Reshaping a minibinder against an IseA family protein

The target, an IseA DL-endopeptidase inhibitor family protein from the Bacteroidota/Chlorobiota group: MRFCTRYYAIIALLATIAACKEPSLGQGEAEEGKIPQDAVVEILTEGGKLYWGISAMRGTETTTLNGVQMALLDPSKIPSMKALRQQLSGVFTNHAIDSLIVDLGIKESAGKLWIPAADPGDVSVYEDADVTQSVERGDTVLVTVDVPLGDSGQSDLRGVRLVRVGNDWRIDNNPFTDVETADDEPSD

The starting minibinder, 66 residues long: DIIRFKFLLPIEYKGDLYFLLVKVKFEGDKISLKLYSKDDIDLEEVKKINRDELIKIARKIYKKMQ

Modelled complex:
């Protein structure tokens, strides 16, 4: 028995396949994105610093919530959920922040913020990311980037959803973790 | 042979652009797909309506991996 491959070109093709109601003509048709690579790399780098930087704010106090060991987020650095959202809002939309909080596993309990005690670590070098494709429609840009993993010579492809806010961009998803939450087998 | 891979696919869904993660398994002539998204997308509807096109895309990607 031969297995051909496990991994995975990410091919970012423009496709209008899911519940397509948009005509292929006129306004609303997706087109090749024009966002500069430097702008994408800059916002992804800052977003990565913010997202993974939260893990560095673990204090020494722990508790157990719903069977998961949690560490206190240092209140001197992040005193409240409102403060956490404010720190993230310069780079992320409110929609993305909701996803980041879920994926980080952050819980509010007894007026404190808790994060899972296990530190997942990250070796991604966002500063060296390479934009492989972009697709734009209106105020939304989908960007695929190739992100080096340390000095390993390997990289991961990531999807970044950007939305235009005035003259700036905000990240509107969580590009820092995998989309799938279980390694399920495809079935017919 | 059993061939497995996954890819990110930009899709248009109800007027907006999203990423869809597609996992693929080829078992000879049998093709299985599983879709993932963290966005508010009816993945079963997307899979049901678009199965033939998803298979075409998956075959094109596989040919490029050869």
């Amino acid at each position: 028995m031969r297995f051909c491959t496990r991994y995975y070109a990410i091919i970012a093709l423009l496709a209008t396949i899911a519940a397509c109601k948009e005509p292929s003509l006129g306004q609303g048709e997706a087109e090749e994105g024009k966002i500069p690579q430097d702008a994408v790399v800059e916002i992804l780098t800052e977003g990565g610093k913010l997202y993974w930087g939260i893990s560095a704010m673990r204090g020494t106090e722990t508790t157990t919530l719903n069977g998961v060991q949690m560490a206190l987020l240092d209140p001197s650095k992040i005193p409240s959920m409102k403060a956490l959202r404010q720190q993230l809002s310069g780079v992320f939309t409110n929609h993305a922040i909701d996803s980041l909080i879920v994926d980080l596993g952050i819980k509010e309990s007894a007026g404190k913020l808790w994060i899972p005690a296990a530190d997942p670590g990250d070796v991604s070098v966002y500063e060296d990311a390479d934009v492989t494709q972009s697709v734009e429609r209106g105020d939304t840009v989908l960007v695929t980037v190739d992100v080096p993993l340390g000095d390993s010579g390997q990289s991961d492809l990531r999807g970044v959803r950007l939305v235009r806010v005035g003259n700036d961009w905000r990240i509107d998803n969580n590009p820092f973790t995998d989309v799938e939450t279980a390694d399920d087998e495809p079935s017919d | 042979d059993i061939i497995r891979f996954k890819f990110l696919l930009p899709i248009e869904y109800k007027g907006d652009l999203y990423f869809l993660l597609v996992k693929v398994k080829f078992e000879g002539d049998k093709i299985s797909l599983k879709l993932y998204s963290k966005d508010d997308i009816d993945l079963e509807e997307v899979k049901k309506i678009n199965r033939d096109e998803l298979i075409k895309i998956a075959r094109k990607i596989y040919k490029k991996m050869q």

The site combined two kinds of surface. Target strands carried hydrophobic residues such as V135, L142 and L157, with R137 nearby, while the target's C-terminal tail was rich in acidic residues, including E180, D183, D184, E185 and D188. The binder met them with three strands and a helix. Below, residues numbered above 100 are always the target's, and lower numbers are the binder's unless marked otherwise. All structures and binding effects here are model predictions, so experiments might show something different.

The first trial, L8F+S32Q, was predicted to leave binding about the same. On the first strand, L8 had only grazed the target, whereas the larger phenylalanine packed against T144, L157, R158 and G159. Q32, on the third strand, kept serine's contacts with P186 and S187 and reached D188. Losses elsewhere, including L17's packing on V135 and E136, may have offset these gains. The starting design remained the running best.

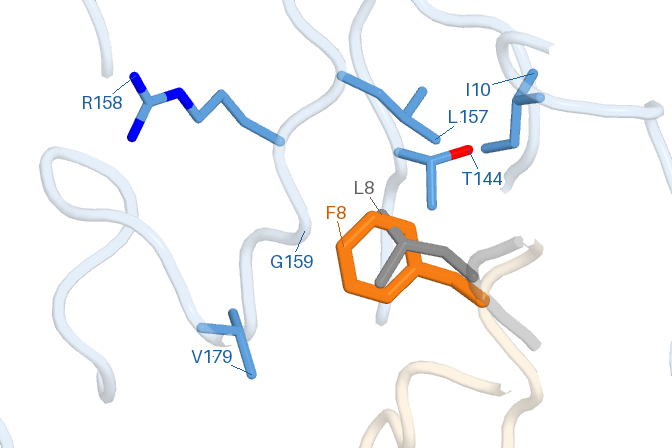
L8F near target T144, L157, R158 and G159, with the old side chain in gray, the new one in orange and target residues in blue. These views use one predicted model apiece and draw its polar contacts as dashes; the discussion ignores those that don't recur across predictions.

L17M+K60E was predicted to strengthen binding and became the running best. On the second strand, the flexible methionine kept leucine's packing on V135, E136, R137 and L142 and its backbone hydrogen bond to R161, trading target A30 for T140. Position 60, in the helix, made no lasting contact as lysine or glutamate. Such modest changes did not show which replacement helped.

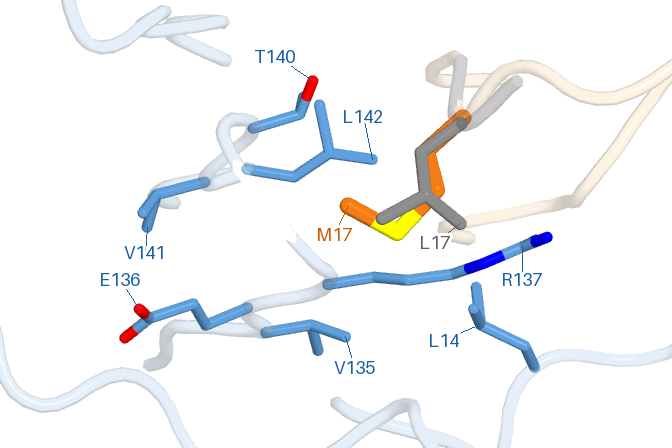
L17M beside target V135, E136, R137, T140 and L142.

Weaker binding was predicted for P10L+L21V+L33A. Leucine at position 10, on the first strand, packed on V135 and L142, which proline had hardly reached. But the shorter V21 held only V179 and let go of E180, and A33 lost leucine's faint contact with the tail. The binder shifted, and K6 swapped its salt bridge from E180 to D156. A looser hold on the tail may have outweighed the new packing.

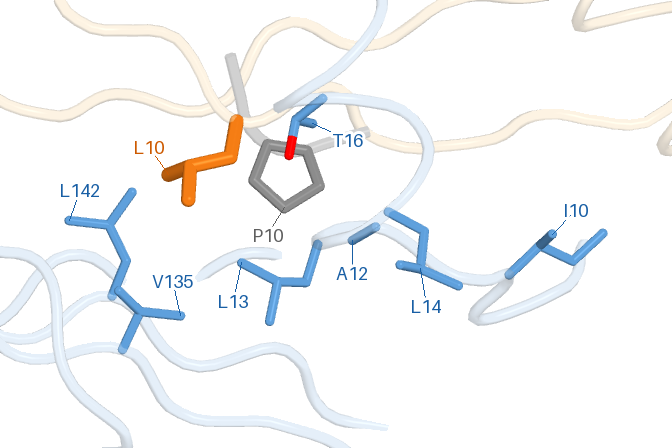
P10L near target V135 and L142.

F19A+K23V+Y36N was also predicted to weaken binding. F19, on the second strand, had rested on L142, V143, G159 and V160, and alanine reached only L142. V23 touched P186 but could not make lysine's salt bridge to E180 or its hydrogen bond to the D184 backbone. N36 still hydrogen-bonded to D184, without tyrosine's packing. Each smaller side chain gave something up, so the cost could have been shared.

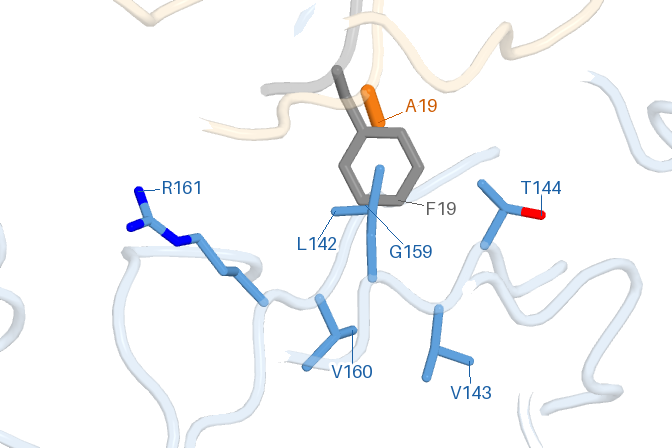
F19A facing target L142, V143, G159 and V160.

With Y18H+F19Y+L33E, predicted binding weakened sharply. Position 18 only brushed L142 either way. Y19 formed hydrogen bonds to T144 and the backbone from L142 to T144, but no longer packed on V160. A hydroxyl must shed water to enter an interface, so new hydrogen bonds need not bring a net gain. E33 made no stable contact and put a charge in place of a hydrophobic residue, possibly disturbing the fold, and K47 and R51 lost their salt bridges to D188.

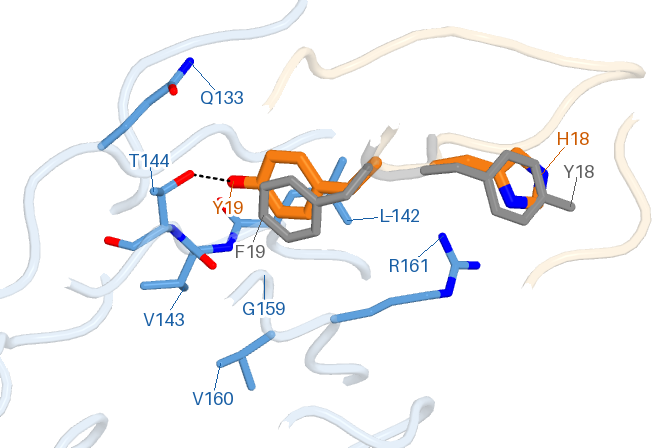
F19Y and Y18H near target L142, V143, T144 and V160.

P10I+M17L was predicted to strengthen binding, and both replacements were carried forward. Isoleucine packed on V135, L142 and T144, where proline had made only glancing contact. Branched and hydrophobic, it suits both a strand and this largely nonpolar patch. The restored L17 kept R137, L142 and the backbone bond to R161, but covered less of the target than methionine had. That made I10 the likelier source of the gain, although the pose also moved.

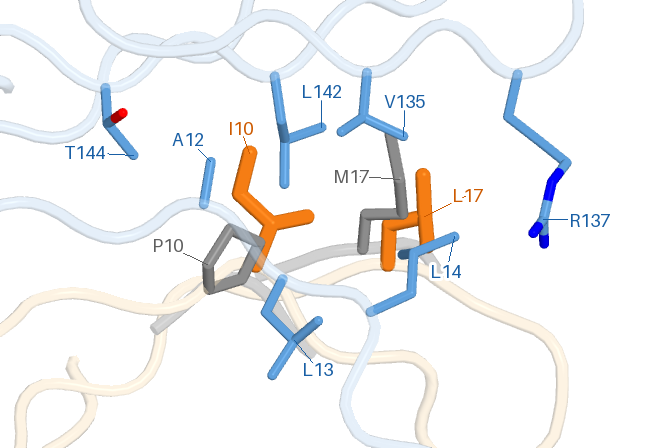
P10I and M17L beside target V135, R137, L142 and T144.

For L9T+N50Y, the prediction was essentially unchanged binding. Both positions faced the target's N-terminal segment. L9 had packed on target I11, while threonine hydrogen-bonded to the backbone of target A12 and L14. In the helix, Y50 packed on target L14, where asparagine had only skimmed the segment. Meanwhile the binder moved and K6 lost D156 and L157. The exchange seemed to even out, and neither replacement was kept.

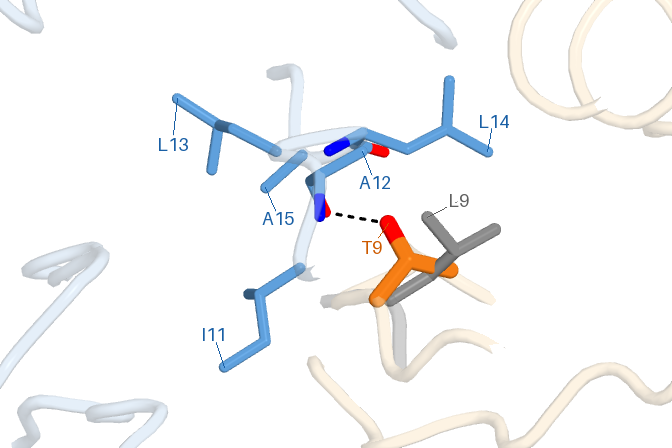
L9T near target I11, A12 and L14.

L8M+L9T+S37A gave a predicted strengthening of binding and became the running best. The replaced residues' own contacts explained little: M8 packed on T144, L157 and R158 just as leucine had, T9 left target I11 and merely brushed Q133, and A37, in a loop, touched V179 as lightly as serine. In the shifted pose, however, I10 reached Q133, K23 gained a salt bridge to D183, and Y36 hydrogen-bonded to the A182 backbone. The benefit may have come from this reseating, despite the loss of L17's bond to R161.

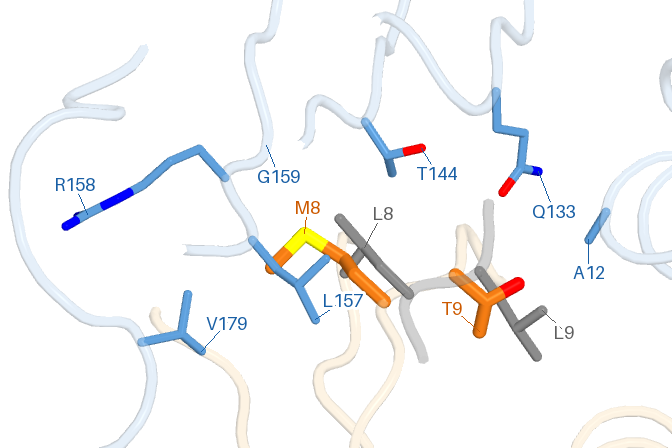
L8M and L9T near target Q133, T144, L157 and R158.

F19Y+K23R was predicted to weaken binding greatly. Tyrosine kept most of phenylalanine's packing and added hydrogen bonds to the backbone of V143, V160 and R161, with a shift in pose. Arginine retained the salt bridge to E180, but lost lysine's packing there and its links to D183 and D184. Preserving the ring and the charge was not enough, which suggested that exact fit mattered at one or both positions.

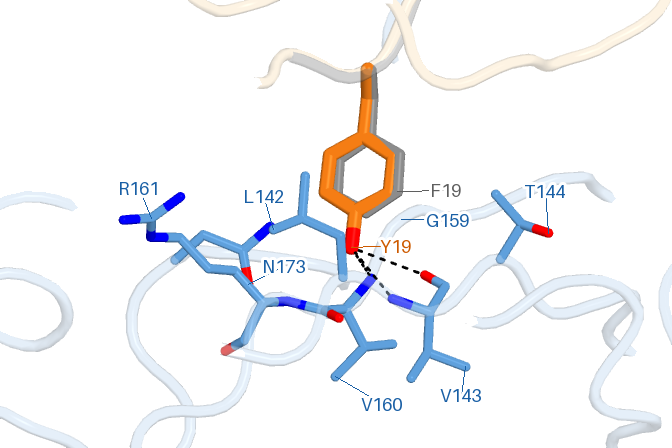
F19Y near target V143, V160 and R161, with the old binder laid onto the new pose.

A large predicted weakening of binding followed K6Y+I10P+K25R. Y6 gave up the salt bridge to E180 for contacts with L157 and the target's N-terminal segment, including backbone bonds to target Y8 and I10. Proline, which lacks the backbone NH used in strand pairing, kept Q133, V135 and L142 but lost T144. R25 still paired with E185 but dropped the hydrogen bond to the P186 backbone. As the binder shifted, L21 and K23 also released E180, plausibly undoing an anchor on the tail.

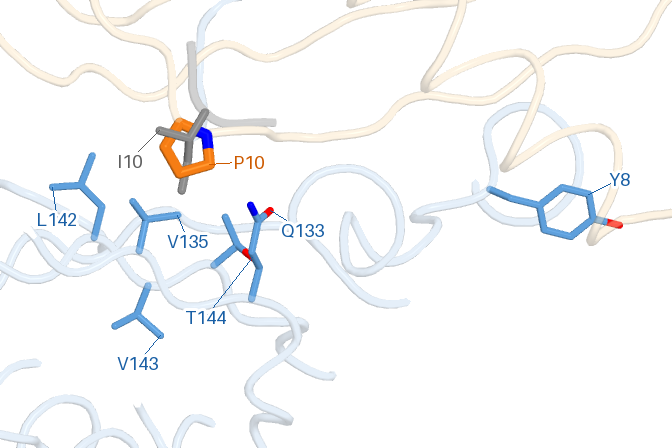
I10P facing target Q133, V135, L142 and T144.

I11Q+G15Q+Y36R was predicted to weaken binding severely. No reliable pose emerged, so the new contacts could not be read. Beforehand, I11 had no consistent target contact, the loop residue G15 made a backbone hydrogen bond to R137, and Y36 lay against V179 and E180. Glycine permits turns that other residues strain to make, so the loop may have suffered, though losing the isoleucine or the aromatic ring could also have contributed.

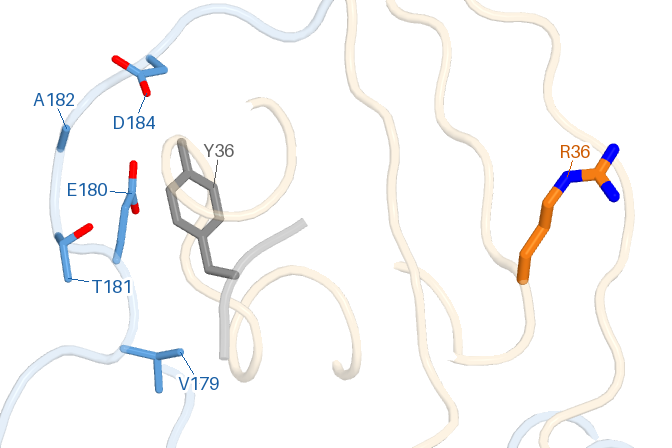
Y36R near target V179, E180 and A182, with the variant laid onto the earlier design's pose.

The trial of F7L+E12R gave weaker predicted binding. Position 7 stayed at the fringe, scarcely touching L157. E12, on the first strand, had formed a salt bridge with R137, and arginine instead put one positive charge close to another. Repulsion was the natural explanation, although the pose also moved and K34 lost its packing on D184.

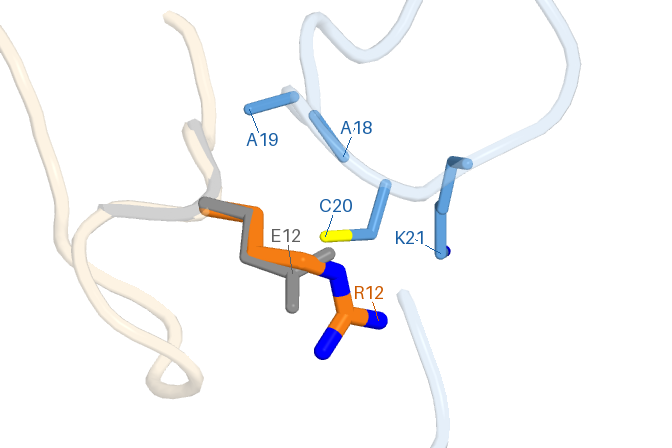
E12R with target A18, A19, C20 and K21, the old binder laid onto the new pose.

I10Q+L17M was predicted to make binding much weaker. Glutamine hydrogen-bonded to Q133 and T144 and still touched L142, but abandoned V135. M17 packed on R137 and L142, as leucine had, while the shifted binder lost G15's bond to R137. Since methionine had been tolerated earlier, the likelier cause was a polar amide on a patch better suited to isoleucine.

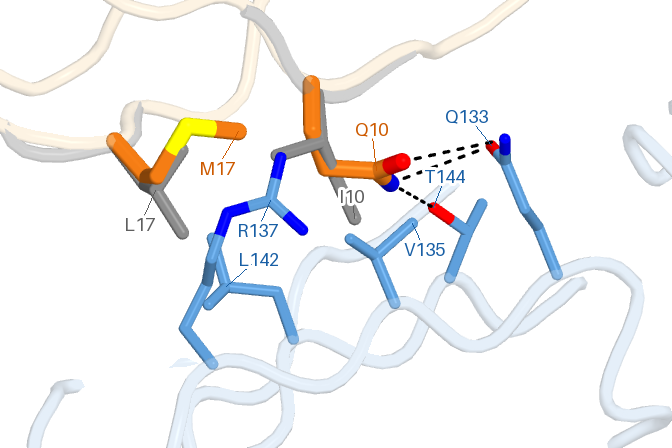
I10Q and L17M near target Q133, V135, R137, L142 and T144, with the old binder laid onto the new pose.

Binding was predicted to weaken with F19L+V24I. Leucine held L142, G159 and V160 but fell short of V143, T144 and R161, while position 24 remained in marginal contact with P186. Hydrophobicity alone apparently could not substitute for a broad, flat ring spanning the target strands.

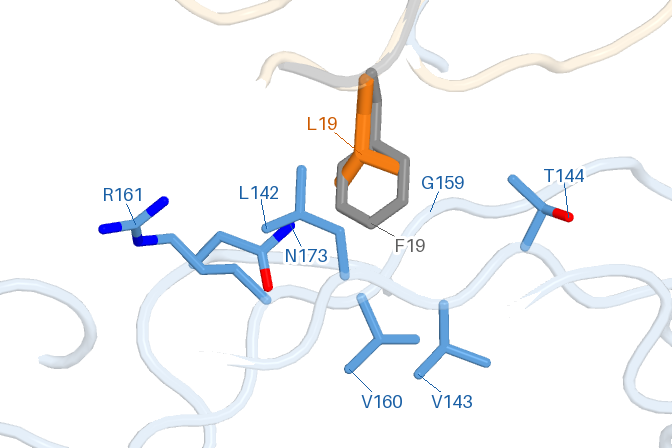
F19L facing target L142, V143, T144, G159, V160 and R161, with the old binder laid onto the new pose.

K34E+Y36W, both on the third strand, was predicted to weaken binding. K34 had packed on D184 and P186, whereas glutamate made no lasting contact, as might be expected of a negative charge beside an acidic tail. Tryptophan kept the packing on V179 and E180 but lost tyrosine's hydrogen bond to the A182 backbone. The pose shifted, breaking the salt bridges from R4 to E185 and from K23 to D183.

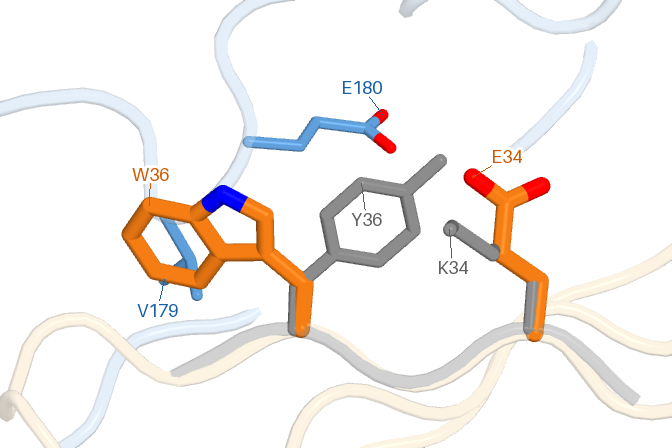
Y36W and K34E with target V179 and E180, the old binder laid onto the new pose.

For I10Y+K23H, the prediction was far weaker binding. Despite its size, tyrosine packed only on V135 and L142, losing Q133 and T144, which suggested a poor match in shape. Histidine, shorter than lysine and mostly uncharged, still touched E180 but lost the salt bridges to E180 and D183 and the bond to the D184 backbone. Both halves of the interface thus gave ground.

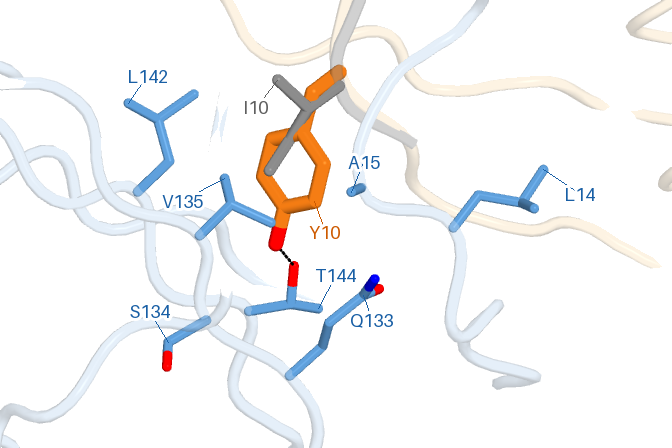
I10Y near target Q133, V135, L142 and T144, with the old binder laid onto the new pose.

F19V+K34Y was predicted to weaken binding substantially. Valine reached only L142 and G159, uncovering much of the surface that phenylalanine had occupied. Y34 kept P186 but lost D184 and removed a positive charge near the tail. In the shifted pose, K6's salt bridge to E180 went too, along with the packing of L21 and K23 on that residue, so the damage probably extended across the site.

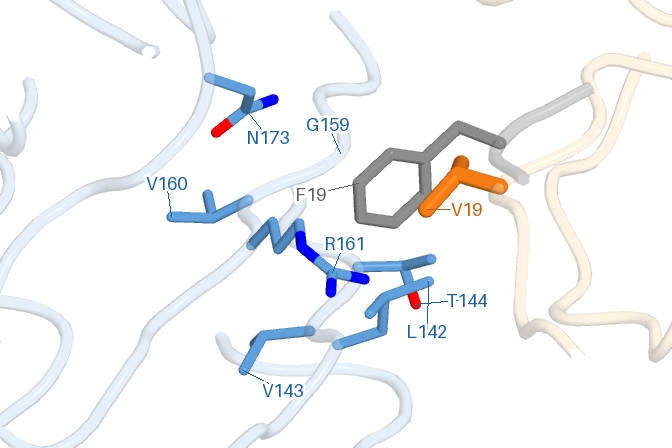
F19V facing target L142, V143, T144, G159 and V160.

The best design overall came from L8M+L9T+S37A, built on the earlier P10I and K60E, with position 17 back at leucine. It had a confidently modelled interface and was predicted to bind far more strongly than the starting design.

Its sequence: DIIRFKFMTIIEYKGDLYFLLVKVKFEGDKISLKLYAKDDIDLEEVKKINRDELIKIAREIYKKMQ

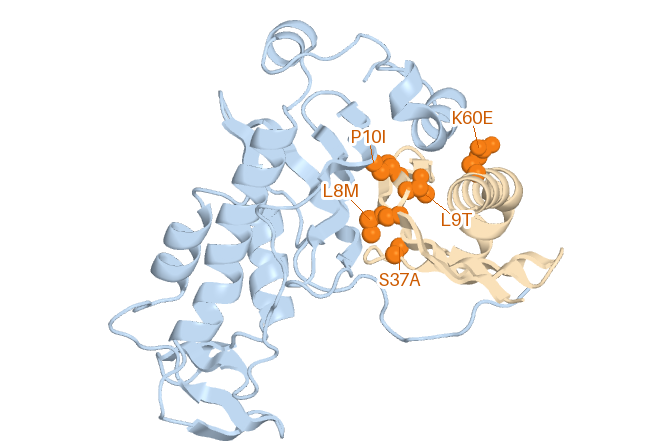
The whole final complex, with the target in pale blue, the binder in pale orange and side chains that differ from the start as orange spheres.

Because replacements always came in groups, the lessons rest on recurring patterns. On the target's strands, the predictions favor well-fitted hydrophobic side chains: isoleucine at binder position 10 over V135, L142 and T144, phenylalanine at 19 across L142 to T144 and G159 to R161, and methionine or leucine at 8 and 17. Beside R137, they favor an acidic residue at 12 and keeping glycine at 15. Along the acidic tail, they favor lysine at 23 above all, supported by R4, K6, K25, K34, K47 and R51, with L21 and Y36 packing on V179 and E180. They argue against shrinking F19 or giving it a hydroxyl, putting proline or a polar residue at 10, placing like charges face to face, and loosening the hold on E180.